Side-chain replacements in a nanobody against ribonuclease P protein component 2

The target was ribonuclease P protein component 2 from a Candidatus Aenigmatarchaeota archaeon: MAEEKRPKPLPPSLRGRRRYLAFHVISEEKVLLQDLINTIWHSFLNFLGETGTSKAEIRIIKDTYDEKRQMGIIRCSHESVEGVRAALALIQRTGDTKVVFRVLGISGSIKATKIKFFGESRLTEFTR

The starting nanobody, numbered sequentially along its chain, was: QVQLQESGGGLVQPGGSLRLSCAASGFTDFLLYYGWFRQAPGKEREFVAASLTVTGKTNYADSVKGRFTISTDNAKNTVYLQMNSLNSGDTAVYYCAAVGYYTLLYSLPETYEYWGQGTQVTVSS

Backbone model:
Amino acid sequence: MAEEKRPKPLPPSLRGRRRYLAFHVISEEKVLLQDLINTIWHSFLNFLGETGTSKAEIRIIKDTYDEKRQMGIIRCSHESVEGVRAALALIQRTGDTKVVFRVLGISGSIKATKIKFFGESRLTEFTR
Amino acid sequence: QVQLQESGGGLVQPGGSLRLSCAASGFTDFLLYYGWFRQAPGKEREFVAASLTVTGKTNYADSVKGRFTISTDNAKNTVYLQMNSLNSGDTAVYYCAAVGYYTLLYSLPETYEYWGQGTQVTVSS
Repeated sequence: MAEEKRPKPLPPSLRGRRRYLAFHVISEEKVLLQDLINTIWHSFLNFLGETGTSKAEIRIIKDTYDEKRQMGIIRCSHESVEGVRAALALIQRTGDTKVVFRVLGISGSIKATKIKFFGESRLTEFTR
Repeated sequence: QVQLQESGGGLVQPGGSLRLSCAASGFTDFLLYYGWFRQAPGKEREFVAASLTVTGKTNYADSVKGRFTISTDNAKNTVYLQMNSLNSGDTAVYYCAAVGYYTLLYSLPETYEYWGQGTQVTVSS
């Protein structure tokens, strides 16, 4: 089976149905990535249920988490964007720390999300 | 990249016990399911057990329910399979598997993105 022509993985139209949410965690103390991940998934399961969470096709984009700024990106299906935003908004704590999740914006790709919301195009504030 | 390494396999008598370990390394914080699968010669790889990391919910194949226990040690990034009351039908290569997204299809091997090399368990009198 090492040399069998693969079927195409996904048509481009299906790949275009993903959305990327940039989020910012506002808190008095630093929030560790591990605690953040657990908190987010618990909120998704509690708010959307098991079926809703599965349909949302959620991926936390691990390579994008900026620990100093506490900013990251979550991918989901475009049908589930509002449910995902609501679940994030309901989070009040991670571990012992009070938090507020703010969705900075939503776009169709990781690259566009980084440019728009992570400051790659905001380098005019770079000197700060 | 996530890497999984099983250990703890071996030869055991019927009615005996073994504990398998699976050491996980790499970006393991994003992993949502750990699963154990097994494959006997000439058979398809079959589901044994799965654990959802964020809630601790476990699921077992009917053939092992009550005899096997999946568990985790978060401090060591290690997943275990405690196997009790072993019989000859449990003889197989056991594989640890993991995936970083939520799914109701935790019992399908195709769901899992990362796999260990396998460890042999042999139950014989």

Nothing here was measured experimentally; all structures and effects on binding are computational predictions.

1. The first candidate carried F27L in the binder's CDR1, where the phenylalanine only grazed target K62 and D63. It scored level with its parent, the starting design, and was not kept. L27 still brushed K62, and the pose shifted so that binder D29 left target Q34 for a salt bridge with R59. The ring at this peripheral position apparently contributed little.

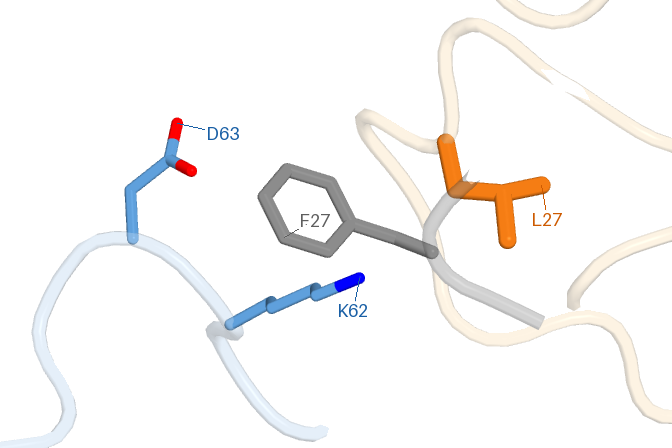
F27L beside target K62 and D63, with the old side chain in gray, the new one in orange and target residues in blue. Dashes in these pictures mark polar contacts in a single prediction; the text follows the consensus of the predictions, so the two can differ.

2. F30W enlarged a CDR1 ring that rested on target L33, I37, I60, I61 and K62. The modelled interface improved, and this candidate became the parent. W30 kept those neighbours except I61 and reached Y65. In the shifted pose, binder V54 packed against target H42, while binder E113 lost its salt bridge with R59. The larger ring may have covered this mostly hydrophobic patch better, although the movement makes that uncertain.

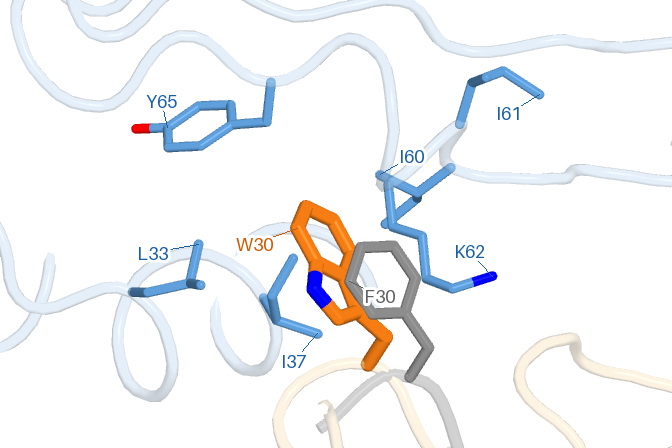
F30W with target L33, I37, I60, I61, K62 and Y65.

3. D29F put an aromatic ring in place of a CDR1 aspartate lying against target L33 and Q34. The replacement was predicted to impair binding and was dropped. The pose moved, bringing F29 onto target R59 and I61 and giving binder T28 and W30 backbone hydrogen bonds to the backbone of K62 and I60, respectively. Meanwhile, binder V54 came away from N38 and H42, and binder K57 lost its salt bridge with E50. The losses in CDR2 may have outweighed the gains in CDR1.

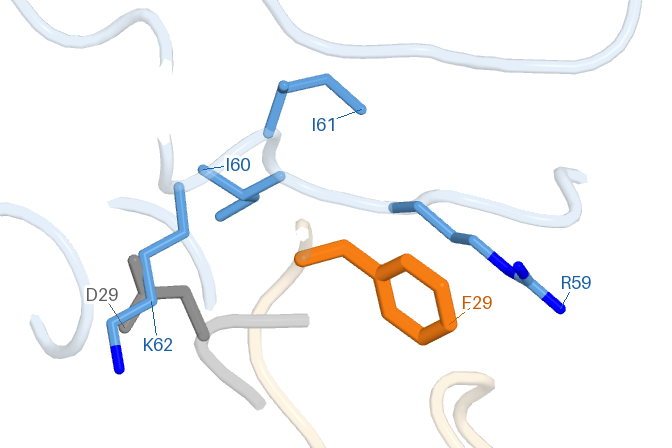
D29F with target R59, I60, I61 and K62, the old binder laid onto the new pose.

4. Next, W30F, L32P and L52F came together. In CDR1, W30 had covered target L33, I37, I60, K62 and Y65, and L32 had leaned on W41; in CDR2, L52 had scarcely reached L45. The candidate scored above the parent and took its place. In a new pose, P32 and F52 both packed on target W41, whose broad ring suits such nonpolar partners, and F30 lay on I37. Backbone hydrogen bonds joined binder F30 to target I60 and binder T28 to K62 and D63. Binder D29 traded Q34 for a salt bridge with R59, while binder V54 stopped packing on N38 and H42. Proline might have steadied the loop, but no single replacement could be credited.

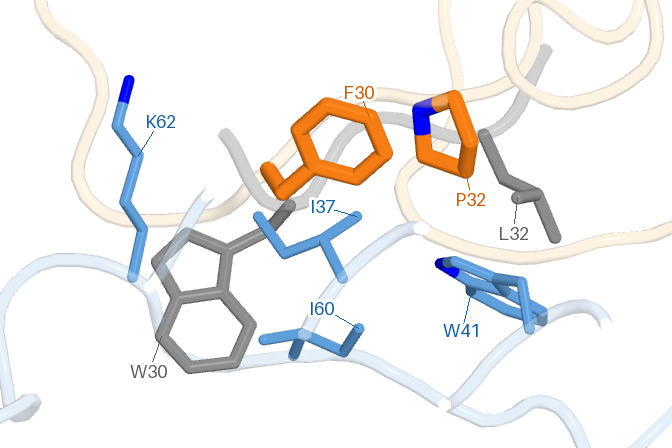
W30F and L32P with target I37, W41, I60 and K62, the old binder laid onto the new pose.

5. D29F was tried on this new parent, where the aspartate lay against target R59 and paired with its charge. The modelled interaction got weaker, so D29 stayed. F29 packed on R59 and I61 but could form no salt bridge. That loss probably mattered here, though it could not be the whole story, since the same replacement had also fared worse in a parent without the bridge.

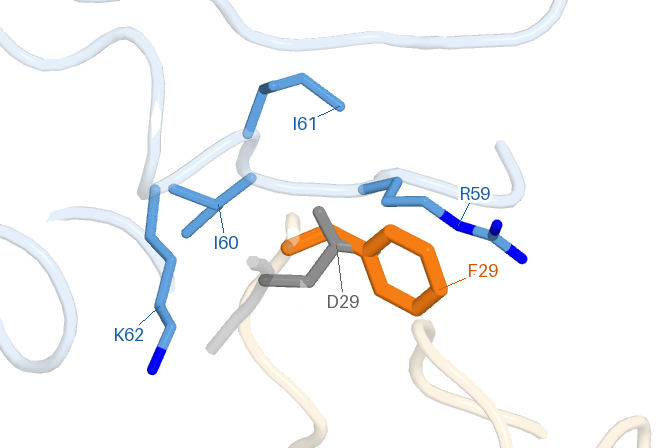
D29F with target R59, I60, I61 and K62.

6. T28L changed a CDR1 threonine that packed on target D63 and hydrogen-bonded, backbone to backbone, with K62 and D63. Predicted binding was essentially unchanged, and the parent remained. L28 preserved all these contacts. Because the hydrogen bonds came from the main chain, the identity of the side chain probably mattered little.

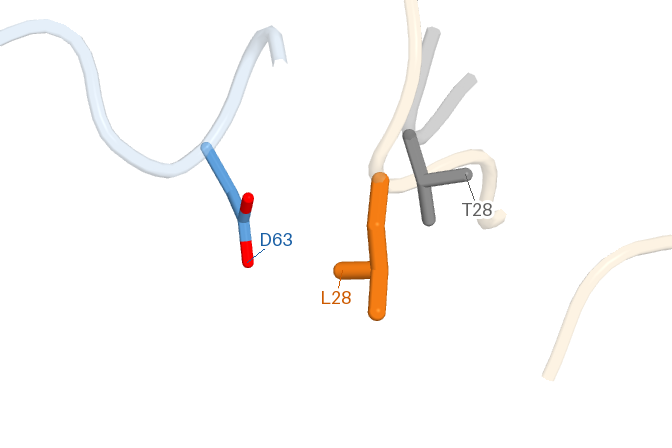
T28L beside target D63.

7. In CDR3, L104 packed on target E50, T51 and S54, with a backbone hydrogen bond to S54, and the replacement was L104K. By the model, this candidate was less likely to bind, and it was set aside. K104 kept the bond to S54, still lay on E50 and T51, and added a hydrogen bond to T51. However, it no longer packed on S54, and binder Y101 slipped off target I58. Lysine made no salt bridge with E50, so the charge may have brought too little to make up for leucine's compact fit.

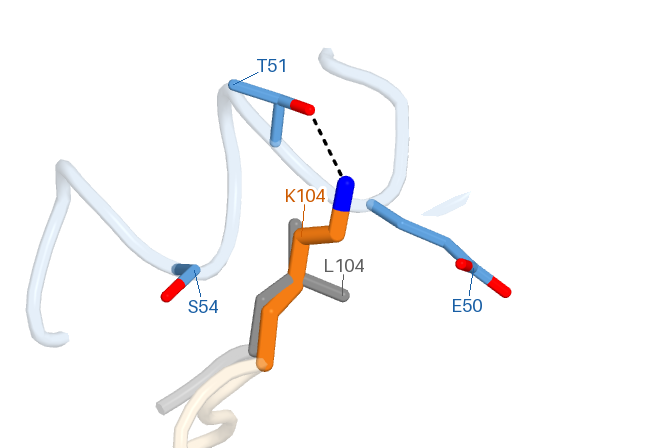
L104K with target E50, T51 and S54.

8. F27L returned, now on a parent whose F27 made only glancing contact with target K62. The modelled interface neither improved nor deteriorated, and F27 was retained. L27 lightly touched K62 and D63, while binder F30 gained contact with target W41 and binder F52 with L45. Position 27 again seemed indifferent to the choice between these hydrophobic residues.

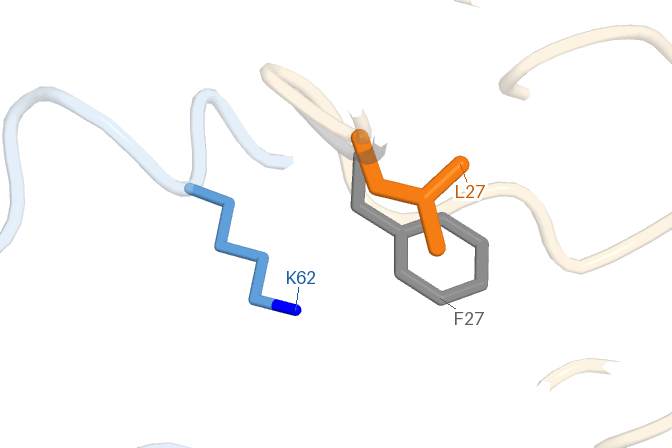
F27L beside target K62.

9. D29W placed tryptophan where the binder's aspartate packed against target R59 and formed a salt bridge with it. This candidate scored below the parent and went no further. Like phenylalanine, W29 lay on R59 and I61 without pairing with the charge. A larger ring was evidently no remedy, suggesting that this position preferred something small or acidic to aromatic bulk.

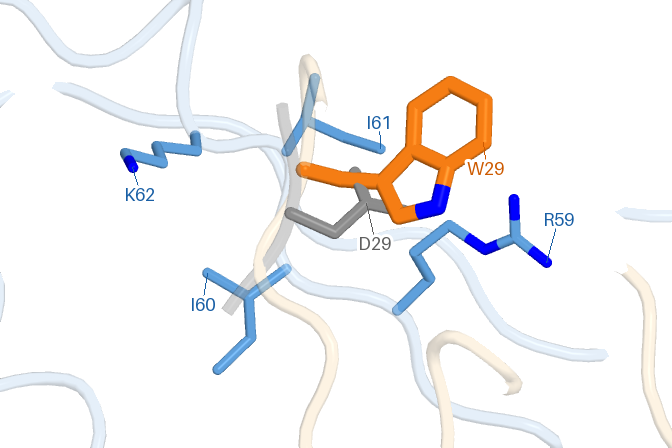
D29W with target R59, I60, I61 and K62.

10. Y102K replaced a CDR3 tyrosine that nestled among target W41, L45, E50, T53 and S54 and hydrogen-bonded to E50. The modelled interface deteriorated sharply, and the tyrosine stayed. K102 formed a salt bridge with E50 and a backbone hydrogen bond to S54, and binder F52 picked up L45. Yet the lysine packed only on W41 and T53. A flexible, charged chain probably could not reproduce tyrosine's particular fit, even with an opposite charge to meet.

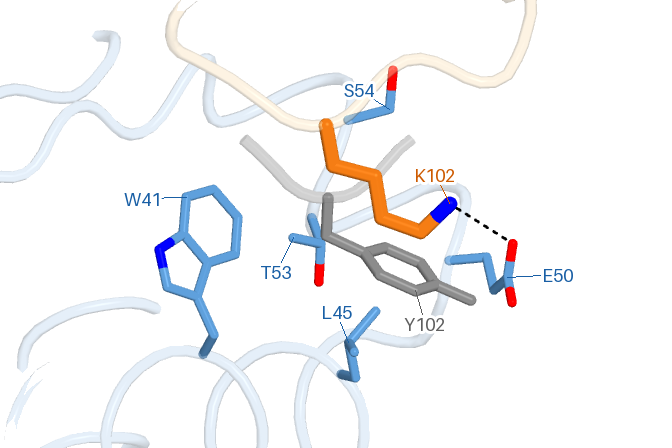
Y102K with target W41, L45, E50, T53 and S54.

11. Its neighbour in CDR3, Y101, rested on target E57 and I58, and this candidate carried Y101W. It scored about the same as the parent and was not adopted. W101 kept those contacts and extended to R59. The site seemed to have room for either ring, with no clear reward for the extra surface.

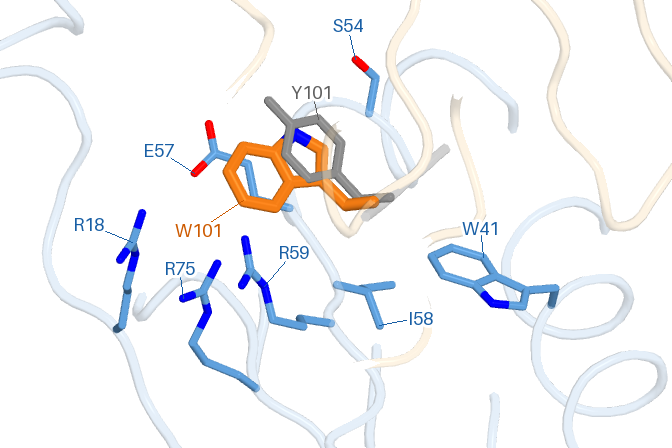
Y101W with target R18, W41, S54, E57, I58, R59 and R75.

12. G100A added a methyl group to a CDR3 glycine that only skimmed target W41, I58 and R59. The modelled interaction got stronger, making this candidate the new parent. A100 packed on R59, and binder F30 and F52 gained contact with W41 and L45, respectively. Those aromatic contacts had also appeared with F27L, without benefit. The likelier explanation was therefore local: alanine may have filled a small gap beside R59 and made the loop less flexible.

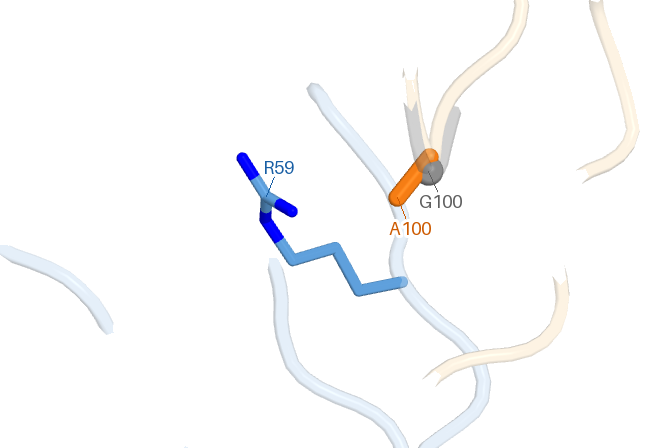
G100A beside target R59.

13. D29F was then tested alongside A100, in a parent where D29 still formed its salt bridge with target R59. It was predicted to impair binding severely and was discarded. F29 once more settled on R59 and I61, the bridge disappeared, and binder L104 lost its backbone hydrogen bond to target S54. An aromatic residue here had now fared worse in every parent tried, although the contacts did not fully explain the size of this drop.

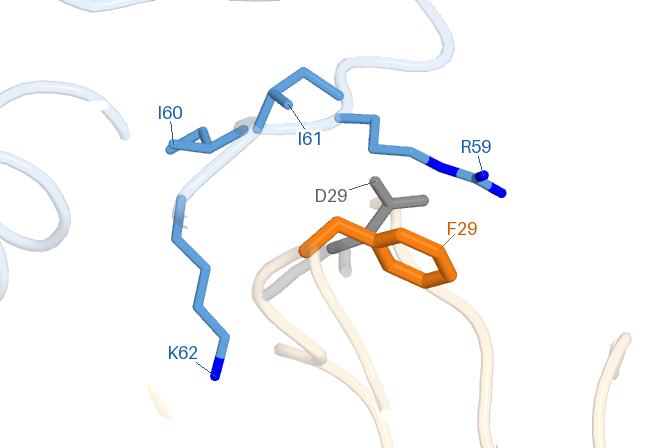
D29F with target R59, I60, I61 and K62, the old binder laid onto the new pose.

14. T28I revisited the binder threonine that lay on target D63 and paired its backbone with K62 and D63. The candidate was about as likely to bind as the parent, by the model, so T28 remained. I28 kept the same contacts, while binder F30 exchanged target W41 for K62. As with leucine, the main chain appeared to be doing the important work.

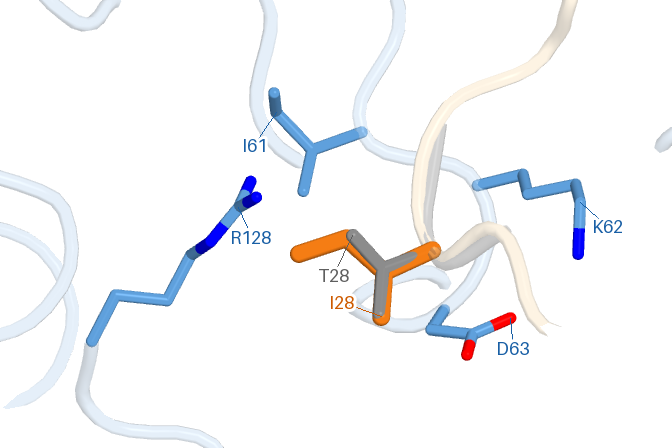
T28I with target I61, K62, D63 and R128, the old binder laid onto the new pose.

15. Y102W substituted a larger aromatic for the binder tyrosine that packed on target W41, L45, E50, T53 and S54 and hydrogen-bonded to E50. The candidate scored far below the parent and was dropped. W102 touched the same residues, but its hydrogen bond went to the backbone of E50. Such similar contacts hardly explained so large a loss. Together with Y102K, the result suggested that the site depended on tyrosine's exact shape and the placement of its hydroxyl.

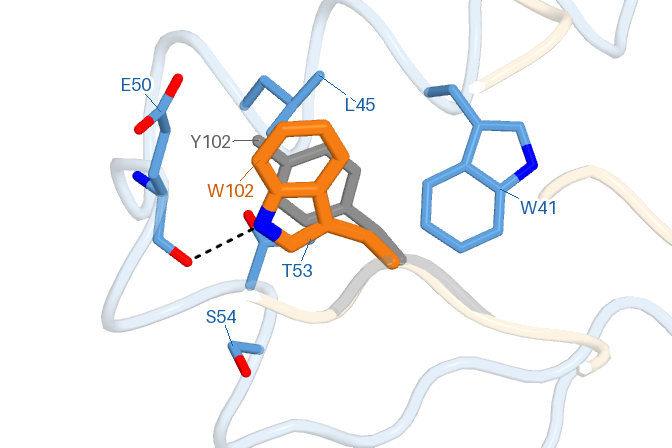
Y102W with target W41, L45, E50, T53 and S54, the old binder laid onto the new pose.

16. L105S exchanged a CDR3 leucine, which had no persistent contact with the target, for a small polar residue. The modelled interaction held steady, and the replacement was not carried forward. S105 made no lasting contact either, so this side chain probably lay outside the working interface.

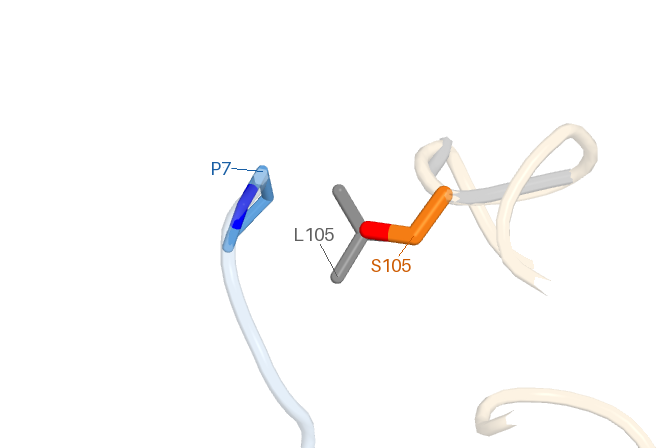
L105S with target P7, the old binder laid onto the new pose.

17. T55S removed a methyl group from a CDR2 threonine that packed on target H42. Predicted binding hardly changed, and the parent was kept. S55 had no consistent contact with the target, which suggested that the touch on H42 had been worth little.

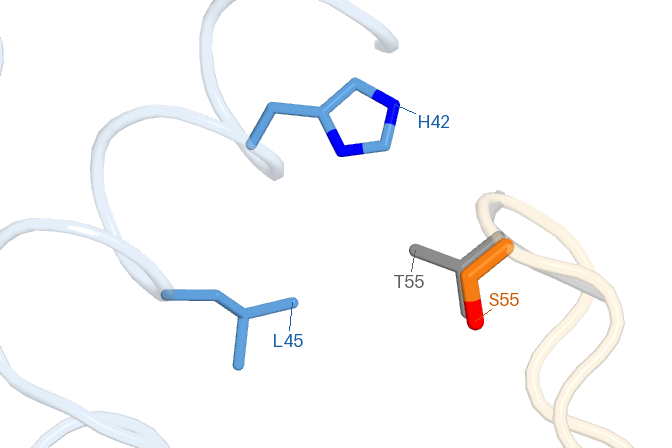
T55S with target H42 and L45.

The best design overall was candidate 12, which differed from the start by L32P, L52F and G100A, position 30 having returned to phenylalanine. It scored far above the starting nanobody, and its interface was predicted with confidence.

Its sequence was: QVQLQESGGGLVQPGGSLRLSCAASGFTDFLPYYGWFRQAPGKEREFVAASFTVTGKTNYADSVKGRFTISTDNAKNTVYLQMNSLNSGDTAVYYCAAVAYYTLLYSLPETYEYWGQGTQVTVSS

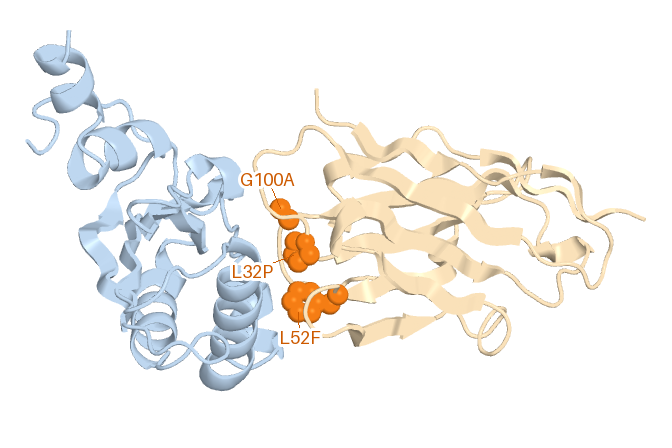
The final complex, with the target in pale blue, the binder in pale orange and the side chains that differ from the start as orange spheres.

The predictions favored a binder that surrounded the target's helical W41 with nonpolar side chains. Binder F30, P32, F52, V54 and Y102 all packed on it, with F30 also covering I37 and F52 covering L45. Position 102 was especially demanding: it called for tyrosine, which fitted the helical surface and hydrogen-bonded to target E50. Beside it, leucine was preferred to lysine at binder position 104, and binder K57 supplied a salt bridge to E50.

Along the target's loop from E57 to I61, the predictions favored aspartate at binder position 29 and alanine over glycine at 100. D29 and binder E113 formed salt bridges with R59, A100 packed against it, and either tyrosine or tryptophan served at 101. CDR1 also paired its backbone with target I60, K62 and D63 through binder positions 28 and 30. The replacements tried at binder positions 27, 28, 55 and 105 made little difference.

By the model, the things to avoid were aromatic bulk at binder position 29, lysine at 102 or 104, and tryptophan at 102. An added contact or charge pair was no guarantee of stronger predicted binding when it displaced a residue that already fitted.